Residue replacements in a nanobody designed against a Vibrio protein

The target is a HemN C-terminal domain-containing protein from Vibrio.

Target sequence: MQSNLCLQLHSSLHMDSLTLLRYLTLQPMGICHFAEIQSSITDYLSHPIDKVLNTLQSSDCIHLKENRIALTDFGLDFVEMNNYT

Starting nanobody, numbered sequentially along the chain: QVKLEESGGGSVQTGGSLRLTCAASGRTSSISATGWFRQAPGKEREFVSGIFRKGGLRGYADSVKGRFTISRDNAKNTVDLQMNSLKPEDTAIYYCAAIVREGSPGPPGFDFYWGQGTQVTVSS

Here is the predicted structure of the unmutated complex.
């Protein structure tokens, strides 16, 4: 399965992105408060959470509004592409 | 610019079933996820179940797993919650909620829209 080139991140950043996006798929409606995701997953990331969030926002995989993070259609596509590989 | 209307609430005995429907109108192509929340008297509103507009991923609160099933019909812009094996603890006002994309034009974002709620009462 070939990934979208703009979603092919550095190997460890790829895994961090997947970790964060998968966490969002388990949250109510794909939405989580920033503080909750920071406390829940920061220790499982190889990169600072701010870098992972900036990467995902720049790739349109998440949207940020106020203190909340929402999974987008592109973010869901990324997770689904990687669930069977 | 999205309106949500719930239907299907009512009263049933313990062990009974109900099916709730959430019908969306307006900018429905901008909905990314739809779900159900409930609020019992004296308690905070809690998540019940959610489904994304695309893909096969669904979410359920632990208290309803195995008893409730969420489904969608994108052509009709409806999301249904089939509630089986109902318990008195399921008594609540059930609210449909939707996440709607924003930022076209403008910065990317989202809004959270709510229906007015439908009462579900489960008697012992």
């Amino acid at each position: 399965m070939q990934s979208n080139l703009c979603l092919q991140l550095h190997s460890s950043l790829h895994m961090d992105s997947l970790t964060l996006l998968r966490y969002l798929t388990l949250q109510p409606m794909g939405i989580c408060h920033f503080a909750e995701i920071q406390s829940s997953i920061t220790d499982y990331l190889s990169h600072p959470i701010d870098k992972v969030l900036n990467t995902l926002q720049s790739s349109d995989c998440i949207h940020l509004k106020e203190n909340r993070i929402a999974l987008t259609d592109f973010g869901l596509d990324f997770v689904e592409m990687n669930n069977y590989t | 610019q999205v309106k949500l209307e719930e239907s299907g609430g009512g009263s049933v005995q313990t062990g009974g079933s109900l099916r709730l429907t959430c019908a969306a109108s307006g900018r429905t192509s901008s909905i990314s996820a739809t779900g159900w929340f409930r609020q019992a008297p004296g308690k905070e509103r809690e998540f019940v179940s959610g489904i994304f507009r695309k893909g096969g991923l669904r979410g359920y609160a632990d208290s309803v797993k195995g008893r409730f099933t969420i489904s969608r019909d994108n052509a009709k812009n409806t999301v249904d919650l089939q509630m089986n094996s109902l318990k008195p603890e399921d008594t609540a006002i059930y609210y449909c909620a939707a996440i709607v994309r924003e930022g076209s034009p403008g910065p990317p974002g989202f809004d959270f829209y709510w229906g007015q709620g439908t009462q579900v009462t489960v008697s012992s």

All structures and effects here come from computational prediction of the interface, not from measurement.

Trial 1 makes the replacement F52→Y in the nanobody's CDR2, and predicted binding is greatly reduced. In the starting design, our first reference, F52 lies against target T25, M29, G30, L71 and L76. Tyrosine keeps the ring but adds a hydroxyl, which generally needs a hydrogen-bond partner when buried. The variant has no reliable placement on the target, so it is unclear whether that explains the loss.

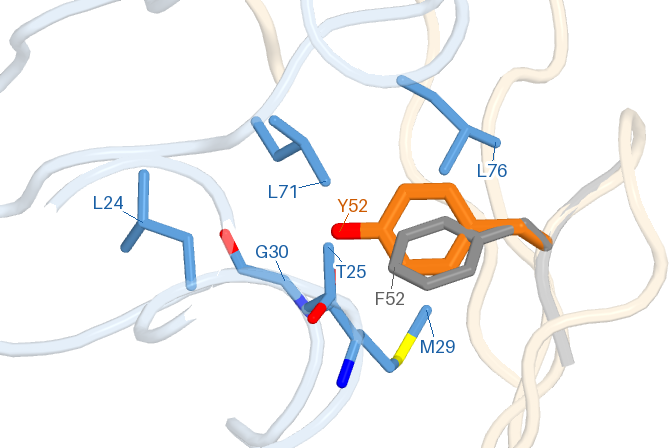
F52→Y near target T25, M29, G30, L71 and L76, with the old side chain gray, the new one orange and target residues blue. Here and below, any dashes link polar atoms that lie close in one sampled model; the text follows the consensus of the predictions, so the two can differ.

Trial 2, F52→S/L57→Y, sharply reduces predicted binding. In the reference, both CDR2 residues touch target T25 and L76. Serine removes a broad aromatic surface, while tyrosine adds bulk beside it. Lost hydrophobic packing is a plausible cause, but the modelled complex is uncertain and the two effects cannot be separated.

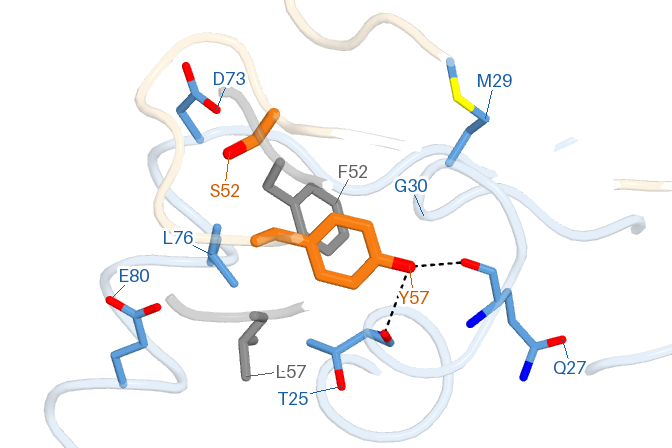
F52→S/L57→Y with target T25, M29, G30 and L76.

In trial 3, L57→R on its own, predicted binding is reduced. Leucine offers target T25 and L76 a compact, nonpolar surface, and a long, charged arginine probably suits that patch less well. Its own contacts cannot be read with confidence.

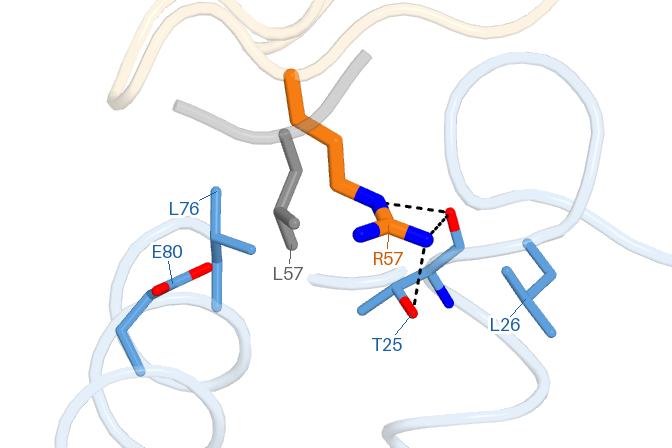
L57→R beside target T25, L26, L76 and E80.

Trial 4 makes I99→V/G109→S in CDR3, and predicted binding is improved. Valine, one carbon shorter, still rests against target M29 and I31. Serine keeps the backbone hydrogen bond that glycine makes to target H63. A smaller side chain at 99 or a less flexible backbone at 109 might help the loop settle, but the unchanged partners do not reveal which matters. Both replacements go into the new reference.

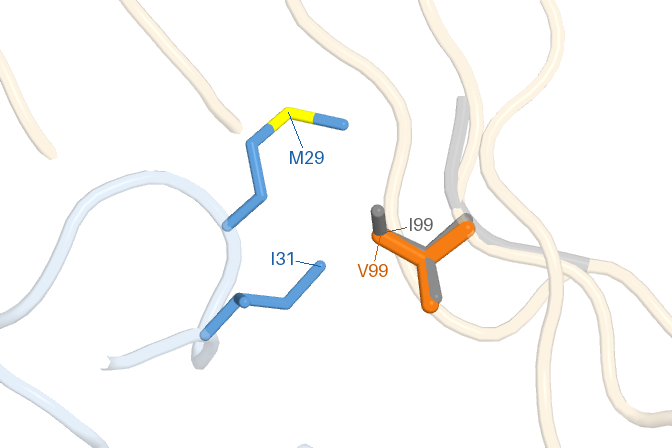
I99→V with target M29 and I31.

With P108→L/S109→V/F110→Q in trial 5, predicted binding is greatly reduced. In the reference, P108 and S109 both engage target H63. F110 reaches across target I31, H63, L64, K65, R68, I69 and A70, and makes a backbone hydrogen bond to that K65. Exchanging this well-surrounded ring for a polar amide looks costly, although the other two replacements could also distort the loop. No dependable bound arrangement emerges.

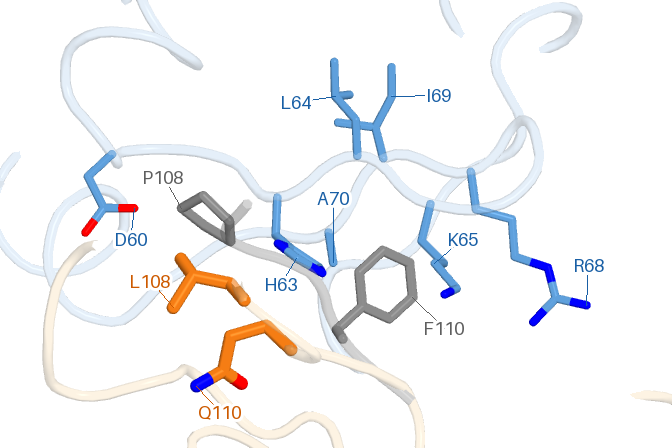
P108→L/F110→Q near target H63, L64, K65, R68 and A70.

Trial 6 is L57→K, which reduces predicted binding. Lysine retains the contact with target T25 that leucine has in this reference, and binder K54 gains packing against target D77, so the contacts do not account for the loss. Taken with the arginine result, it suggests that position 57 prefers leucine to a long, positively charged side chain.

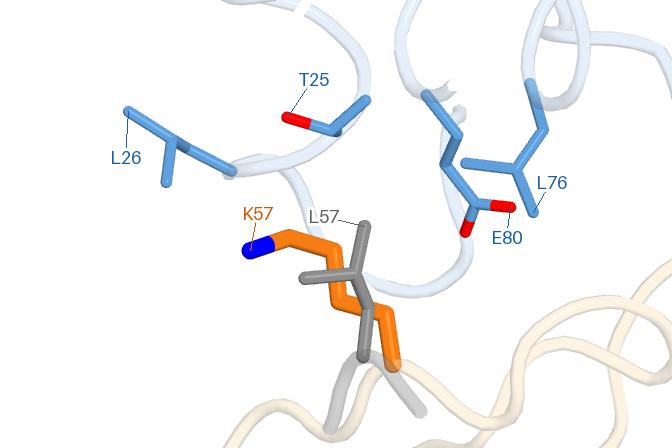
L57→K next to target T25, L26, L76 and E80.

Trial 7 introduces A33→H in CDR1, and predicted binding is strongly reduced. The alanine methyl touches target M29, as do binder F37, F52 and V99. With so many residues gathered around one methionine, there may be little room for a larger, polar ring, though the variant's structure is too uncertain to confirm crowding.

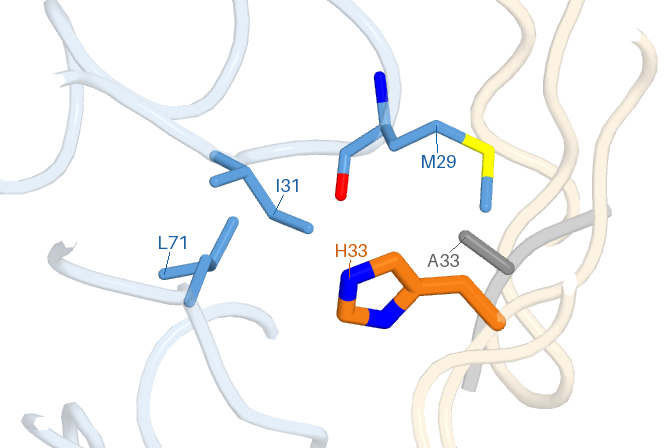
A33→H with target M29, I31 and L71.

Trial 8 combines R101→Y/P108→S/S109→A and gives reduced predicted binding. R101, which pairs with target D73 in the starting design, lies against target H63 in the current reference. Y101 and S108 both preserve contact with that histidine, but A109 only grazes it and the backbone hydrogen bond is gone. That loss may contribute, although any of the three replacements could have shifted the loop.

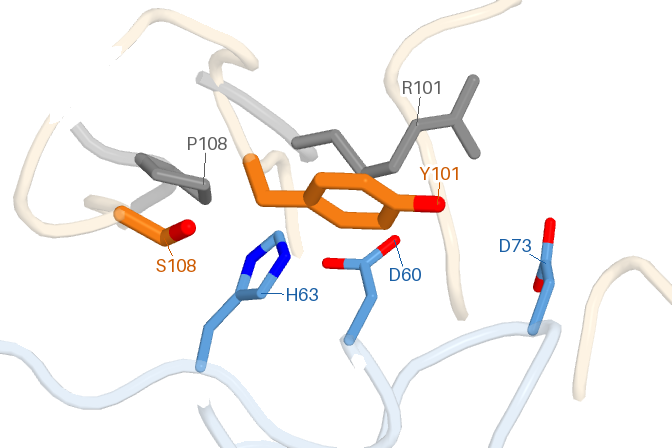
R101→Y/P108→S near target D60, H63 and D73.

For trial 9, L57→N/V99→A/F110→I, predicted binding is greatly reduced. Each replacement takes nonpolar surface from an existing contact: position 57 with target T25, position 99 with target M29 and I31, and position 110 with the target patch around H63 and A70. The variant cannot be placed reliably. Thinner packing is a reasonable explanation, with no single position identifiable as the cause.

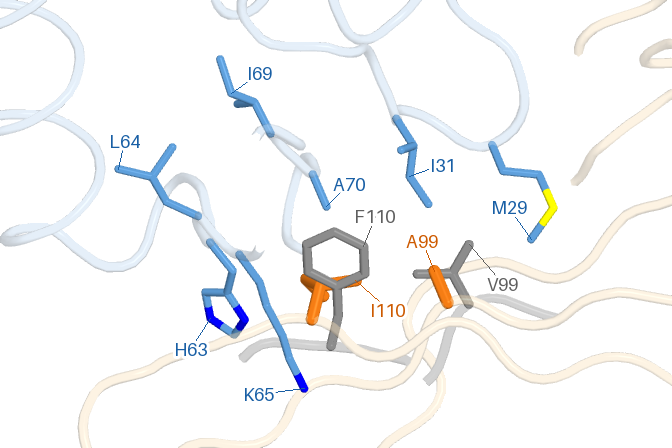
V99→A/F110→I with target M29, I31, H63, K65 and A70.

Trial 10 brings F52→P/G56→P/S109→D, and predicted binding is heavily reduced. The F52 ring is removed, and G56, which only skims target E80, trades a very flexible backbone for a restricted one. Two prolines could well reshape CDR2, while aspartate adds a charge where S109 bonds to target H63. The prediction offers no trustworthy structure for telling these effects apart.

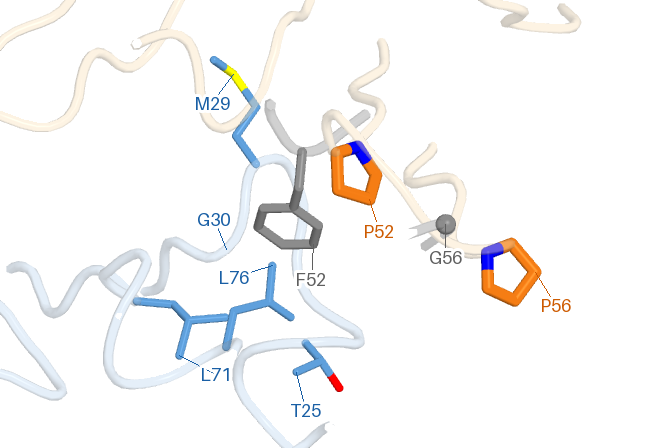
F52→P/G56→P beside target T25, M29, G30, L71 and L76.

Trial 11 makes the single replacement R101→H, and predicted binding is greatly improved. Where arginine simply leans on target H63, histidine both touches it and hydrogen-bonds to it. It also contacts target T72 and forms a hydrogen bond to the backbone of target L71. A compact ring able to donate and accept hydrogen bonds seems well matched to this site, enough to outweigh the loss of the backbone bond between binder F110 and target K65. This variant becomes the reference.

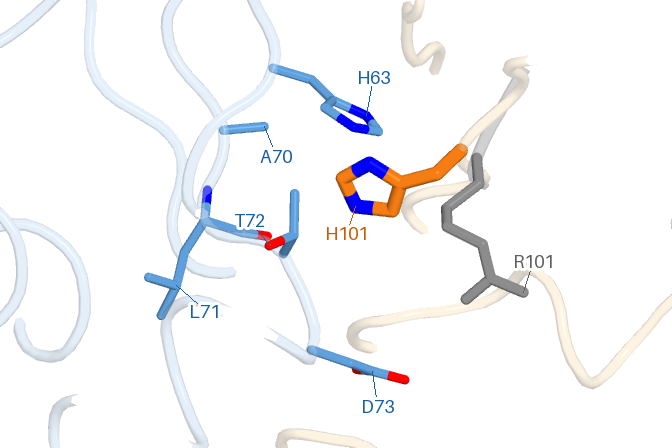
R101→H among target H63, A70, L71, T72 and D73.

In trial 12, G35→D/F110→H, predicted binding is sharply reduced. G35 in CDR1 sits at the fringe of target M29, so aspartate would put a charge near a hydrophobic contact. Histidine at 110 keeps a ring, but a smaller and more polar one than the phenylalanine spanning target I31, H63 and their neighbors. Either could be responsible, and the new contacts remain unresolved.

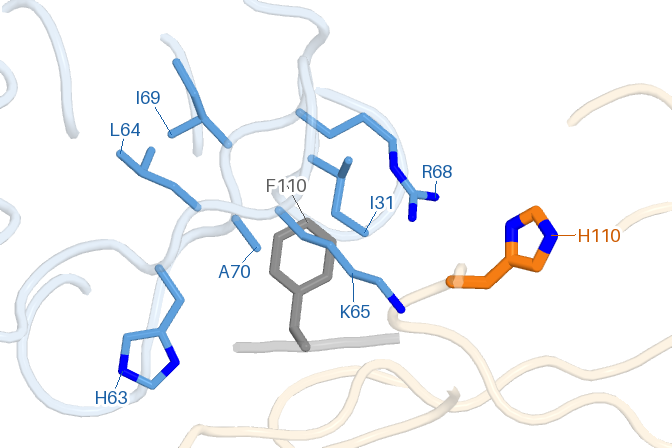
F110→H laid onto the reference's pose, with target I31, H63, K65, R68 and A70.

Trial 13 repeats F52→Y on the current reference, and predicted binding is essentially unchanged. Tyrosine keeps the packing with target T25, M29, G30, L71 and L76 and adds hydrogen bonds to the target backbone at T25 and G30. Those bonds may only repay the cost of taking the hydroxyl out of water. The contrast with trial 1 suggests that tolerance depends on the rest of the binder, which now carries V99, H101 and S109. The reference keeps F52.

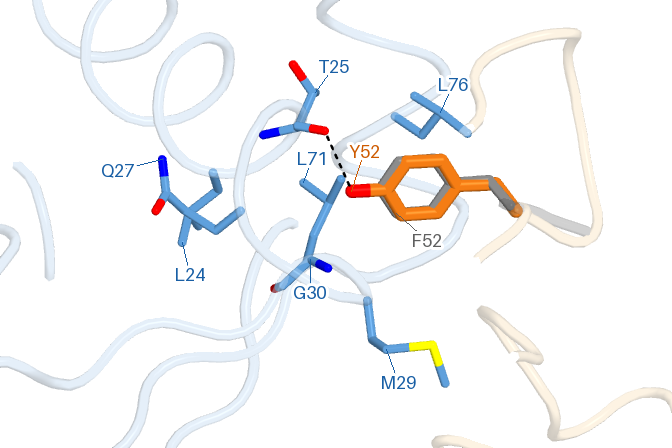
F52→Y with target T25, Q27, M29, G30, L71 and L76.

Trial 14, G55→A in CDR2, leaves predicted binding about unchanged. Glycine has just a glancing contact with target E80, whereas the alanine methyl reaches target L76. This small nonpolar contact apparently adds too little by itself, and the reference stays as it is.

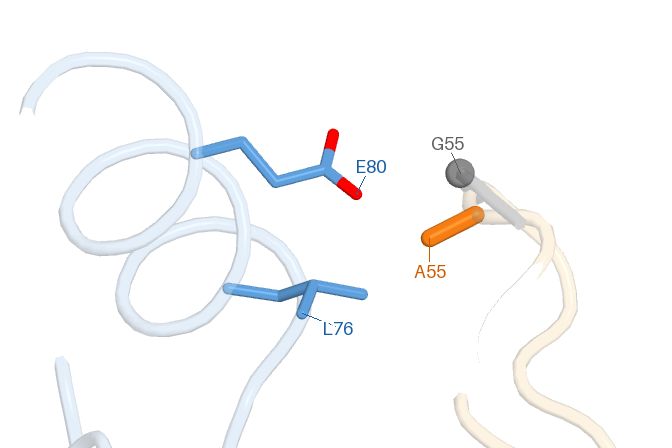
G55→A near target L76 and E80.

Trial 15 pairs G35→L/G55→H, with predicted binding greatly reduced. Both glycines lie at the edge of contact, G35 with target M29 and G55 with target E80. The larger side chains may not fit, or may disturb the nanobody's own conformation. Without a credible model of the complex, neither can be singled out.

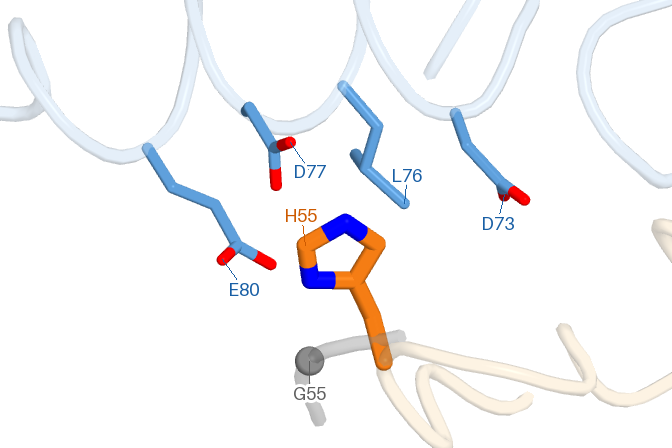
G55→H beside target D73, L76, D77 and E80.

Trial 16 makes K54→V/G55→A/F112→V, and predicted binding is improved. V54 still contacts target D73 but gives up the lysine's salt bridge to target D77, and A55 lies against target L76 and E80. In CDR3, the packing of F112 against target M29 and I31 gives way to faint contact between V112 and target I31 and R68. These contacts do not readily explain a gain. Since G55→A alone is neutral, the benefit presumably needs at least one of the valines. All three replacements are carried into the reference.

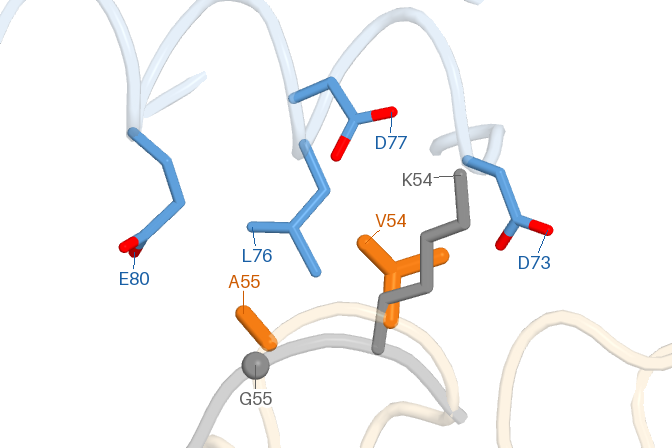
K54→V/G55→A with target D73, L76, D77 and E80.

With E102→T in trial 17, predicted binding is effectively unchanged. Glutamate and threonine each just brush target H63, so this CDR3 position probably contributes little directly. E102 is retained.

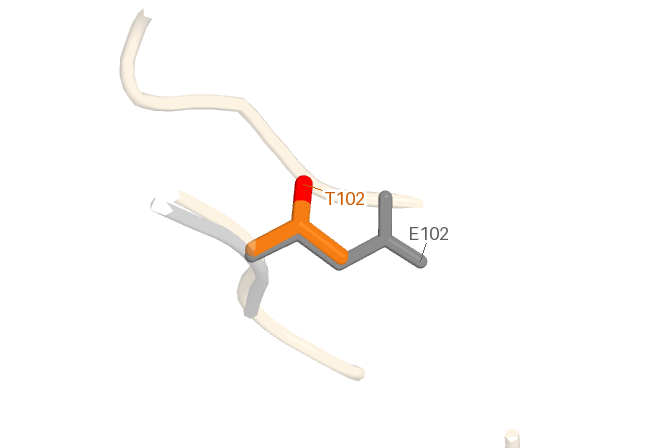
E102→T, with no target residue close enough to be drawn.

Trial 18, A33→L/A97→Y, reduces predicted binding. Both new side chains press against target M29, which A33 already contacts and A97 hardly reaches. Binder V112 also picks up that methionine, and H101 gains target A70. However, binder F47 and F52 both lose the methionine, and F52 loses target T25 as well. The added bulk appears to displace useful aromatic packing, so the new contacts come at the expense of old ones.

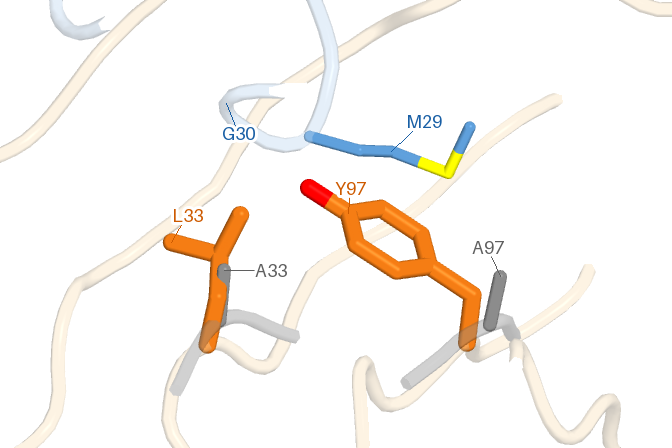
A33→L/A97→Y next to target M29 and G30.

Trial 19 is G35→F/F110→M, and predicted binding is greatly reduced. It places a large ring where glycine borders target M29, and swaps the flat ring lying on the target patch around H63 and A70 for a flexible chain. Crowding at the first site and poorer packing at the second are both plausible, but the variant's position on the target is too uncertain to decide.

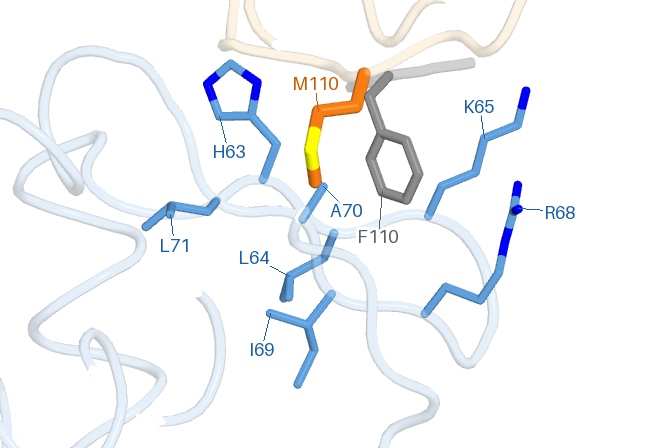
F110→M superimposed on the reference's pose, with target H63, K65, R68, I69 and A70.

The best design overall is the one from trial 16. It carries K54→V/G55→A/I99→V/R101→H/G109→S/F112→V, and its predicted binding is greatly improved over the start, with a confidently modelled interface.

Final sequence: QVKLEESGGGSVQTGGSLRLTCAASGRTSSISATGWFRQAPGKEREFVSGIFRVAGLRGYADSVKGRFTISRDNAKNTVDLQMNSLKPEDTAIYYCAAVVHEGSPGPPSFDVYWGQGTQVTVSS

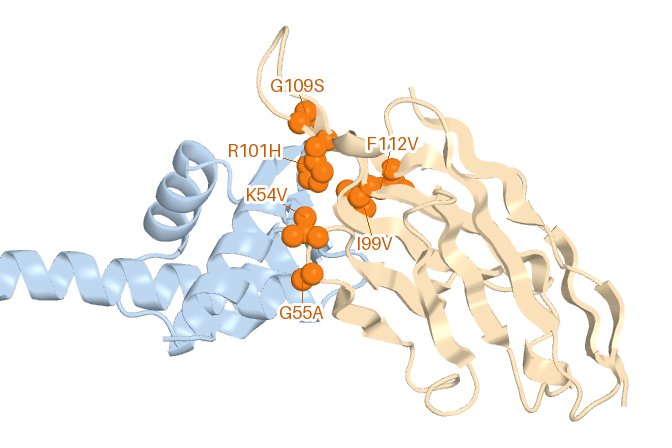
The whole final complex, with the target pale blue, the binder pale orange and side chains that differ from the start as orange spheres.

For this target, the predictions favor a close-fitting hydrophobic enclosure around its M29, built from binder A33, F37, F47, F52 and V99. Position 52 does best with an aromatic ring, and phenylalanine is the safer choice because tyrosine is tolerated in only one of two backgrounds. Small residues are favored at 33 and 35. Every variant that enlarges them has reduced predicted binding, although position 35 is never changed alone.

Around target H63, the predictions favor histidine at binder 101, the clearest single gain, with hydrogen bonds to that residue and to the backbone of target L71. Binder P108 and the backbone bond from S109 support this region, D111 forms a salt bridge with target K65, and F110 covers the adjoining surface. Phenylalanine looks worth keeping at 110, since all variants lacking it fare much worse, though each carries other replacements too.

Along the target helix bearing D73, L76 and E80, the favored design has compact V54 and A55, with R53 forming a salt bridge to target D73. A salt bridge to target D77 appears dispensable, as does the ring at binder 112. Leucine is preferred at binder 57, beside target T25. The predictions argue against positive charge at 57, extra bulk around target M29, and combinations that strip the phenyl rings from binder 52 or 110.